# Side-chain changes in a minibinder against a DUF4087 protein

The target is a DUF4087 domain-containing protein from Alphaproteobacteria.

Target sequence: MRRIALAVLFAAQACAGAALAETRCGWVVNPTPGNWWLTDSKGEWIMMTQGVDRDPGMDRIPDTAGRNWVETNSGGHGYGCGCMGGAYDAKTKMVTKIASFAWKPLSACRKDKGLKAPE

Starting binder sequence: SILEEKFIKLLEKLMEKEKKGEDLDEEIKKNKKVIEEIKEKYGIMMRVTAKGIEELVEKAKTSDDKEGIVKMLKMVKDSTESLFKLIKKKEEEN

In silico complex, binder last:
């Protein structure tokens, strides 16, 4: 009766809240300290810029991609392939929140014809 | 290059102005062409840097921590110099 209808509404609202998060996969690039972005088929999504006191949740990114990392600069800087769930602002091309993250094999990004290799 | 030197000088000038409590927007406006040219020449690496500068300049308008802003501008300058070294290395490998 009344309890069944309320349960359905609450479940729908919880699911709707999660619908704002989206997952994008592509090259995750960190060529210098504090500068991070994700390149997917739609372009580059800025995760972090050095010198700005803004953190979308970078602690969700594991410290190492292991063997699936390409060093392009000193200090272990470079790029890997990853999938990142979170909030992407299409107007600013910025990642405003990181909800989840997983490193992938480099081959996952290399075989994707829609991805431009990092420079 | 001359363009890279102009961009580094912009960052140095922003640090000087912030130390003096001066407005940073006029310096950005004066250097708009340098910023656009360097973004066009170096792509995403400089678009990320330029975005960081824009956000930091906006933060400076409301921040009461001028030394913090100067420290962040110096970090951007050091990171930019590293990016220019990386770009030069890639060009030599071509």
């Amino acid at each position: 009766m009344r309890r069944i209808a309320l349960a359905v509404l609450f479940a729908a609202q919880a699911c709707a809240g999660a619908a704002l998060a989206e997952t994008r996969c592509g090259w995750v690039v960190n060529p210098t300290p504090g500068n991070w972005w994700l390149t997917d088929s739609k372009g580059e999504w800025i995760m972090m810029t050095q010198g700005v006191d803004r953190d979308p949740g970078m602690d969700r990114i594991p410290d190492t991609a292991g063997r699936n990392w390409v060093e392009t600069n000193s200090g272990g800087h470079g790029y890997g392939c990853g999938c990142m769930g979170g909030a992407y602002d299409a107007k600013t091309k910025m990642v405003t929140k990181i909800a989840s993250f997983a490193w992938k094999p480099l081959s996952a990004c290399r075989k994707d014809k829609g991805l431009k290799a990092p420079e | 290059s001359i363009l890279e030197e102009k961009f580094i000088k912009l960052l140095e000038k922003l640090m000087e102005k912030e130390k003096k409590g001066e407005d940073l927007d006029e310096e950005i406006k004066k250097n708009k062409k340098v910023i656009e040219e360097i973004k066009e020449k170096y792509g995403i690496m400089m678009r990320v840097t330029a975005k960081g500068i824009e956000e930091l300049v906006e933060k400076a308008k409301t921040s009461d921590d001028k030394e913090g802003i100067v420290k962040m501008l110096k970090m951007v300058k050091d990171s930019t110099e590293s990016l220019f070294k990386l770009i030069k290395k890639k060009e030599e490998e071509n």

All structures and effects on binding described here are computed predictions, untested by experiment.

## 1. Alanine in place of Ile44

With alanine in place of the binder's Ile44, the candidate comes out behind the starting design in the prediction. Ile44, on helix 3, rests against the target's Trp37 and Glu44. With only a methyl group there, the binder has no reliable modeled placement, perhaps because this sequence depends on the larger nonpolar contact. The start remains the parent sequence, the design on which the next change is made.

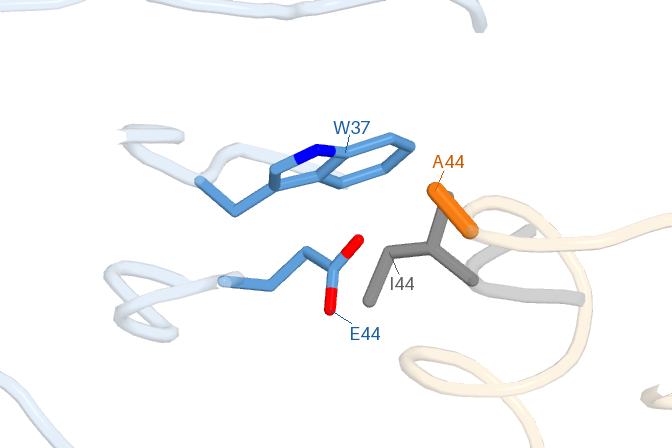
Alanine (orange) in place of the binder's Ile44 (gray), with target residues Trp37 and Glu44 in blue. The close-ups each come from a single predicted structure, whose polar contacts are dashed; the text follows the consensus of the predictions, so the two can differ.

## 2. Lysine in place of Met72

Lysine in place of Met72, on helix 4, comes out far ahead in the prediction. Like methionine, it lies against the target's loop residue Gly51, but it also forms a salt bridge with nearby Asp53. That charge pairing probably outweighs the loss of a hydrogen bond between binder Ser79 and target Asn35. Lys72 is carried forward.

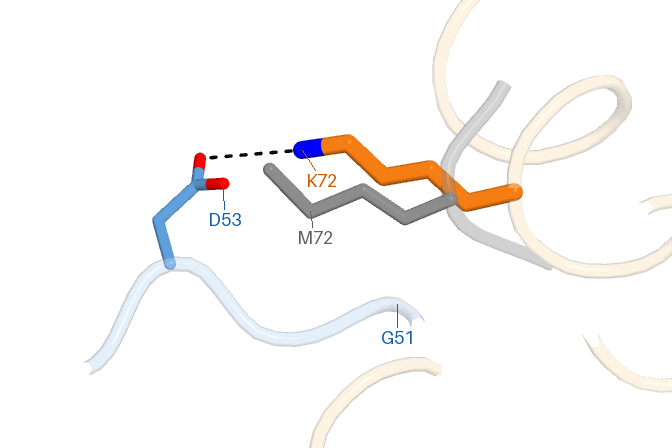
Lysine in place of Met72, beside the target's Gly51 and Asp53.

## 3. Alanine in place of Ile44, with Lys72 present

Alanine in place of Ile44, now made in the new parent sequence, falls far behind in the prediction. Trimming the side chain that meets the target's Trp37 and Glu44 again leaves the binder's position uncertain. Lys72 apparently cannot compensate, and the change is dropped.

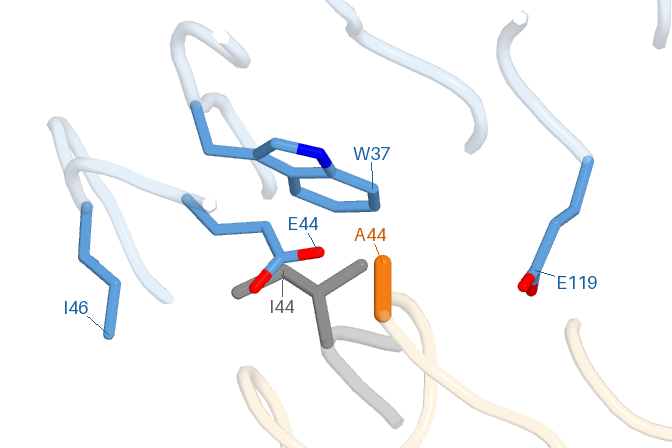
Alanine in place of Ile44, with target residues Trp37, Glu44 and Ile46.

## 4. Isoleucine in place of Leu56

The candidate with isoleucine in place of Leu56 comes out about level in the prediction. Either side chain reaches from helix 3 to the target's Gly51, as might be expected of nonpolar isomers. The parent sequence keeps leucine.

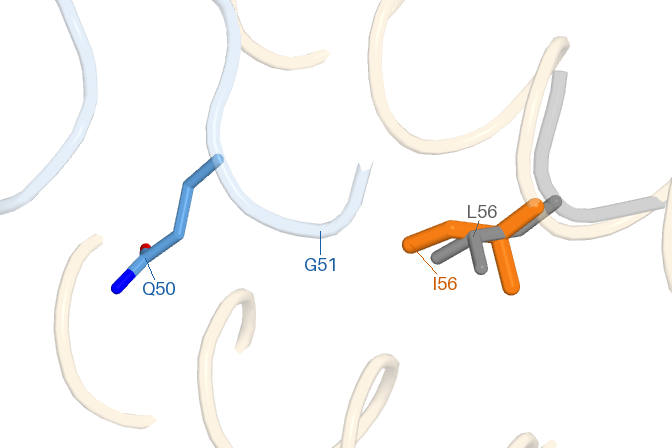
Isoleucine in place of Leu56, near the target's Gln50 and Gly51.

## 5. Alanine in place of Ile44 and leucine in place of Glu55

Together, alanine in place of Ile44 and leucine in place of Glu55 come out ahead in the prediction. Ala44 still meets the target's Trp37 and Glu44. Leu55 keeps glutamate's contact with target Val52 and adds Met94, both nonpolar partners suited to leucine. The binder shifts: its Val48 trades target Asn35 for Glu44, its Lys51 moves from target Thr49 and Met94 to Ile46, and its Ser79 settles against target Gln50.

Since alanine alone does poorly in the same parent sequence, leucine appears to supply the benefit, though it is never tried by itself. Both changes are kept.

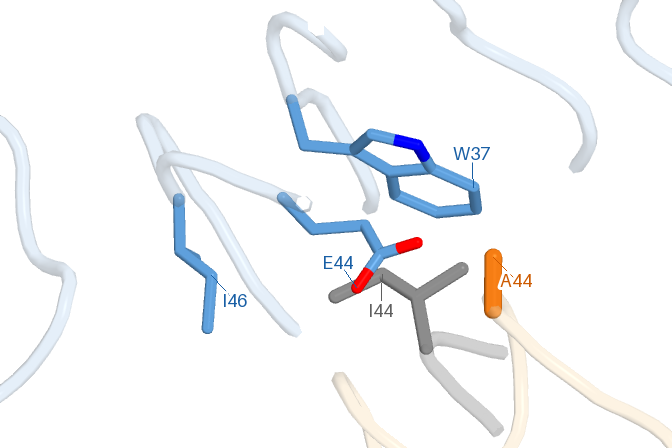
Alanine in place of Ile44, shown with the target's Trp37, Glu44 and Ile46.

## 6. Aspartate in place of Val48

Aspartate in place of Val48 puts the candidate far behind in the prediction. Valine, on helix 3, sits against the target's strand residues Trp37, Glu44 and Ile46, whereas aspartate yields no dependable complex. A carboxylate would probably be costly to bury on this largely nonpolar patch, especially beside a glutamate. Valine stays.

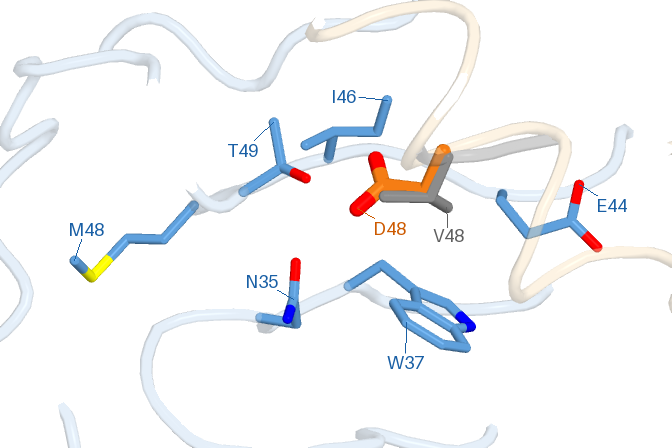
Aspartate in place of Val48, overlaid on the parent sequence's pose, with target Trp37, Glu44 and Ile46.

## 7. Glutamate in place of Lys51

Glutamate in place of Lys51, on helix 3, comes out far behind in the prediction. The side chain leaves target Ile46 for Met94. Binder Arg47 loses its salt bridge to target Glu44, instead bonding to that residue's backbone and touching Ile46, while binder Leu56 parts from target Gly51. The charge reversal seems to unsettle contacts along the helix, and it is not kept.

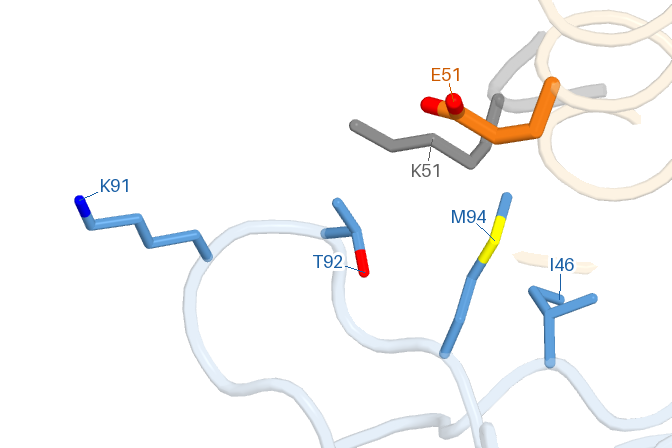
Glutamate in place of Lys51, among target residues Ile46, Lys91, Thr92 and Met94.

## 8. Histidine in place of Lys51

With histidine in place of Lys51, the prediction puts the candidate far behind the parent sequence. Histidine retains the contact with target Ile46 and adds a hydrogen bond to the backbone of Thr92. Helix 4 gains contacts too, although binder Val48 loses touch with target Glu44. These contacts do not readily explain so large a setback.

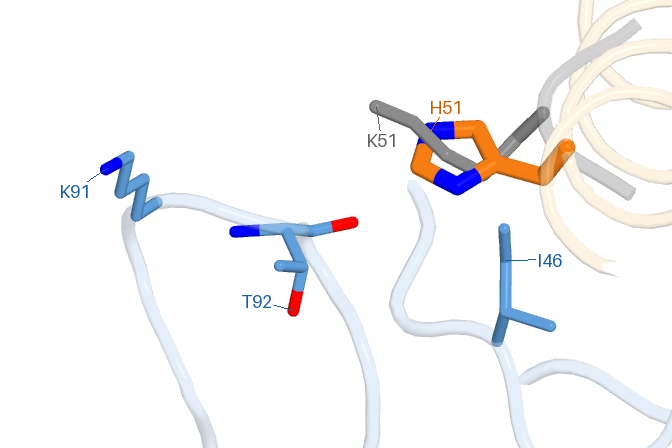
Histidine in place of Lys51, with the target's Ile46, Lys91 and Thr92.

## 9. Serine in place of Lys51

Serine in place of Lys51 lands far behind in the prediction, with no trustworthy arrangement of the complex. Serine may be too short to reach target Ile46 as lysine does. Reach cannot be the whole explanation, however, because histidine makes that contact and also fares badly. Lysine remains.

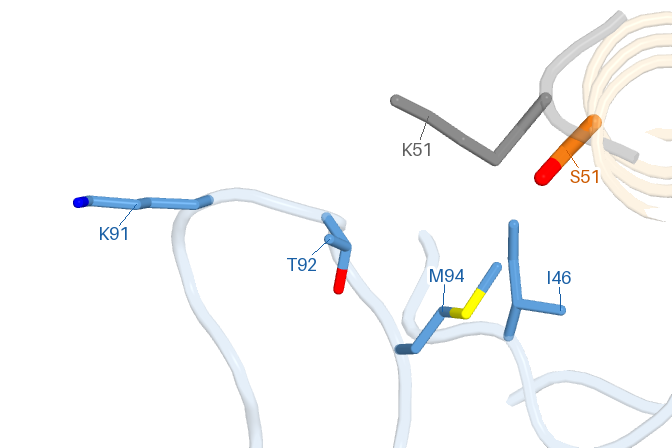
Serine in place of Lys51, near target Ile46, Lys91, Thr92 and Met94.

## 10. Tyrosine in place of Leu83

Tyrosine in place of Leu83, on helix 4, comes out far ahead in the prediction. Leucine has no consistent target contact in the parent sequence, and tyrosine only grazes the target's loop residue Thr32. A longer side chain with a polar tip may suit this partly exposed site, but so light a contact leaves the size of the gain unexplained. Tyr83 joins the parent sequence.

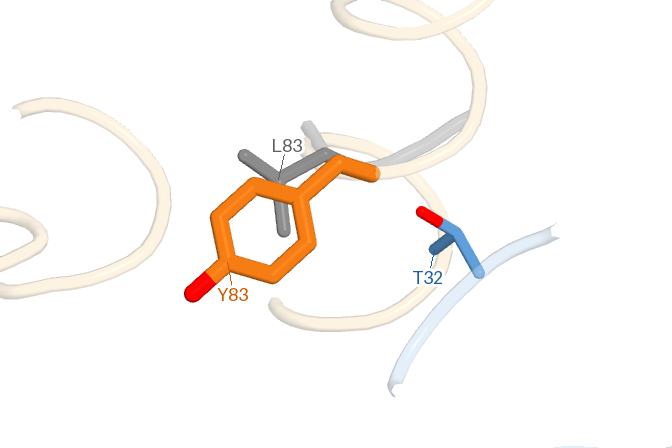
Tyrosine in place of Leu83, beside the target's Thr32.

## 11. Tryptophan in place of Val48

The candidate carrying tryptophan in place of Val48 falls far behind in the prediction. Where valine fits against the target's Trp37, Glu44 and Ile46, tryptophan gives no convincing docked structure. Its large ring probably lacks room, suggesting that nonpolar character alone is insufficient here.

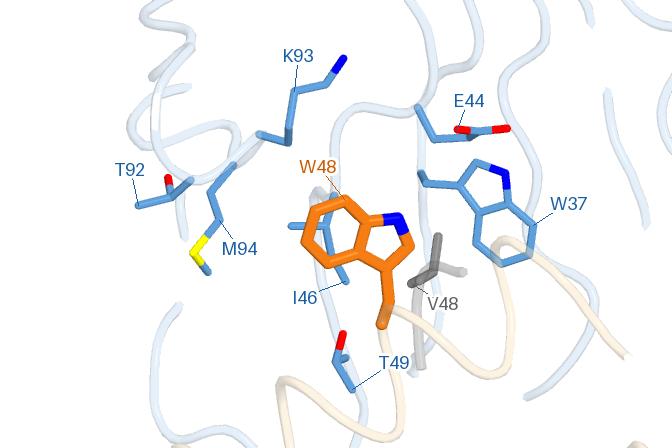
Tryptophan in place of Val48, with target residues Trp37, Glu44, Ile46 and Thr49.

## 12. Phenylalanine in place of Leu56

Phenylalanine in place of Leu56 comes out behind in the prediction. The ring keeps leucine's contact with target Gly51 and extends to Val52. Binder Met75 also reaches Gly51, but the hydrogen bond from binder Ser79 to target Asn35, present again in the parent sequence, is lost. The added bulk may disturb the fit elsewhere, and leucine is retained.

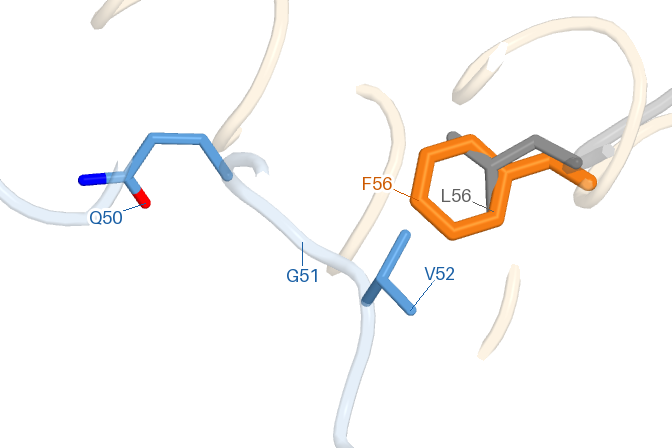
Phenylalanine in place of Leu56, next to the target's Gln50, Gly51 and Val52.

## 13. Arginine in place of Ala44 and isoleucine in place of Val48

Combining arginine in place of Ala44 with isoleucine in place of Val48 leaves the candidate far behind in the prediction. Both original residues touch the target's Trp37 and Glu44, and with both enlarged the binder cannot be placed reliably. Crowding is plausible, but neither change can be blamed individually. Neither is kept.

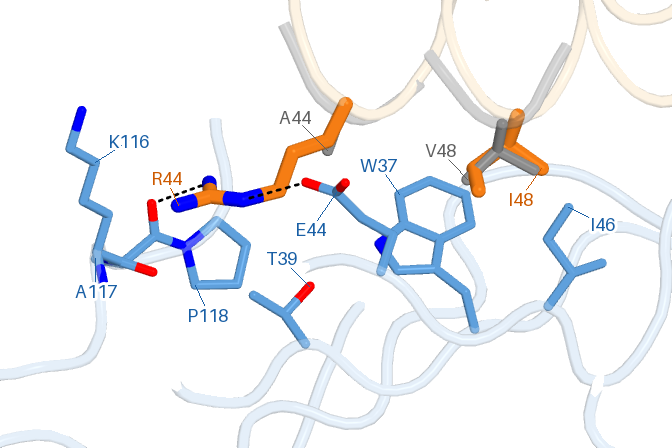
Arginine in place of Ala44 and isoleucine in place of Val48, with target Trp37, Thr39, Glu44 and Ile46.

## 14. Phenylalanine in place of Val48 and threonine in place of Lys72

Phenylalanine in place of Val48, paired with threonine in place of Lys72, comes out far behind in the prediction. No well-defined complex emerges. The ring may crowd the target's Trp37 and Ile46, and threonine cannot reproduce lysine's salt bridge to target Asp53. Either change or both could be responsible, and the parent sequence stands.

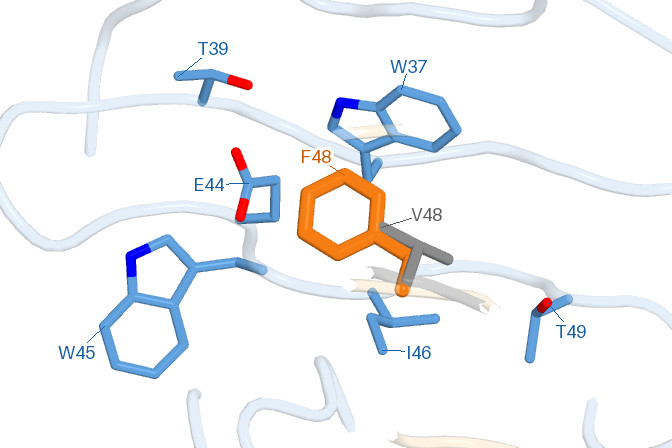
Phenylalanine in place of Val48, superimposed on the parent sequence's pose, with target Trp37, Glu44 and Ile46.

## 15. Tyrosine in place of Leu56

With tyrosine in place of Leu56, the candidate ends up far behind in the prediction. Tyrosine still lies against target Gly51 and adds hydrogen bonds to the backbone of Gly51 and Val52. As with phenylalanine, binder Ser79 loses its bond to target Asn35, though candidate 2 shows that this loss need not be decisive. An aromatic ring may fit this loop poorly, and the new bonds may not repay the cost of stripping water from the hydroxyl.

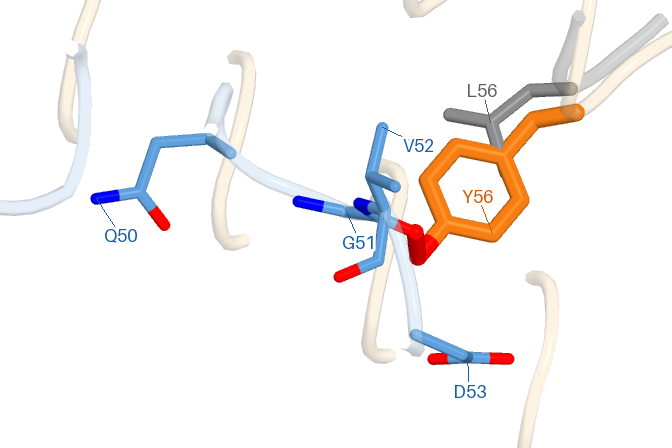
Tyrosine in place of Leu56, alongside target Gln50, Gly51, Val52 and Asp53.

## 16. Isoleucine in place of Lys51 and leucine in place of Val76

Isoleucine in place of Lys51 and leucine in place of Val76 together come out far behind in the prediction. Ile51 preserves the contact with target Ile46. On helix 4, Leu76 skims the target's Thr49 and Gln50, where valine skims Gln50 and Gly51. Binder Met75 and Ser79 gain contacts, but Val48 separates from target Glu44 and Leu56 from target Gly51. Helix 3 may sit less well, though the effects of the two changes cannot be separated.

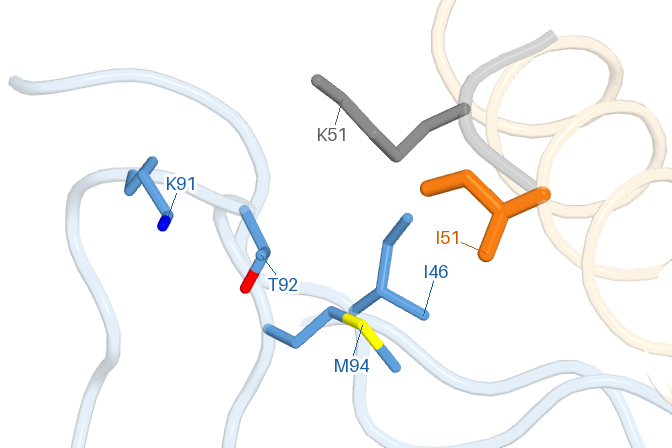
Isoleucine in place of Lys51, with the target's Ile46, Lys91, Thr92 and Met94.

## What the predictions favor

Candidate 10 is the best overall, far ahead of the start in the prediction and with a confidently modeled interface. It carries Ala44, Leu55, Lys72 and Tyr83.

Final binder sequence: SILEEKFIKLLEKLMEKEKKGEDLDEEIKKNKKVIEEIKEKYGAMMRVTAKGIELLVEKAKTSDDKEGIVKKLKMVKDSTESYFKLIKKKEEEN

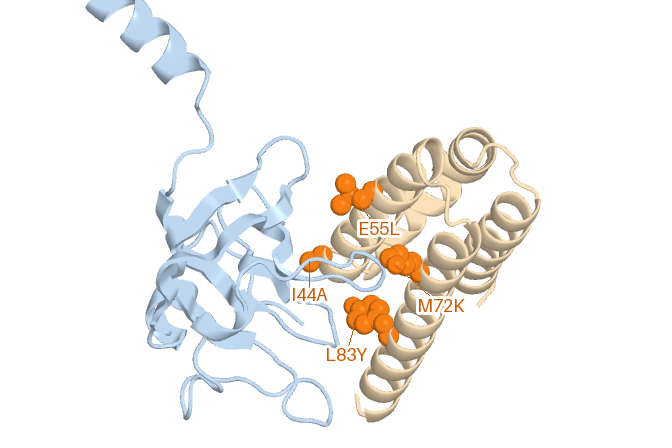
The final complex, with the target pale blue, the binder pale orange and side chains that differ from the start as orange spheres.

On binder helix 3, the predictions favor a compact, nonpolar valine at 48, facing the target's Trp37, Glu44 and Ile46. Nearby, binder Arg47 pairs with target Glu44, and lysine is preferred at 51. Leucine at 55 suits the target's Val52 and Met94, and alanine at 44 does well only in its company. Position 56 favors an aliphatic side chain, leucine or isoleucine, against target Gly51.

On helix 4, they favor lysine at 72 to pair with target Asp53 and, for less clear reasons, tyrosine at 83. Binder Ser79 supplies a small polar partner for target Asn35.

The predictions argue against aspartate or a bulky ring at 48, aromatic rings at 56, replacing Lys51, and enlarging 44 and 48 together.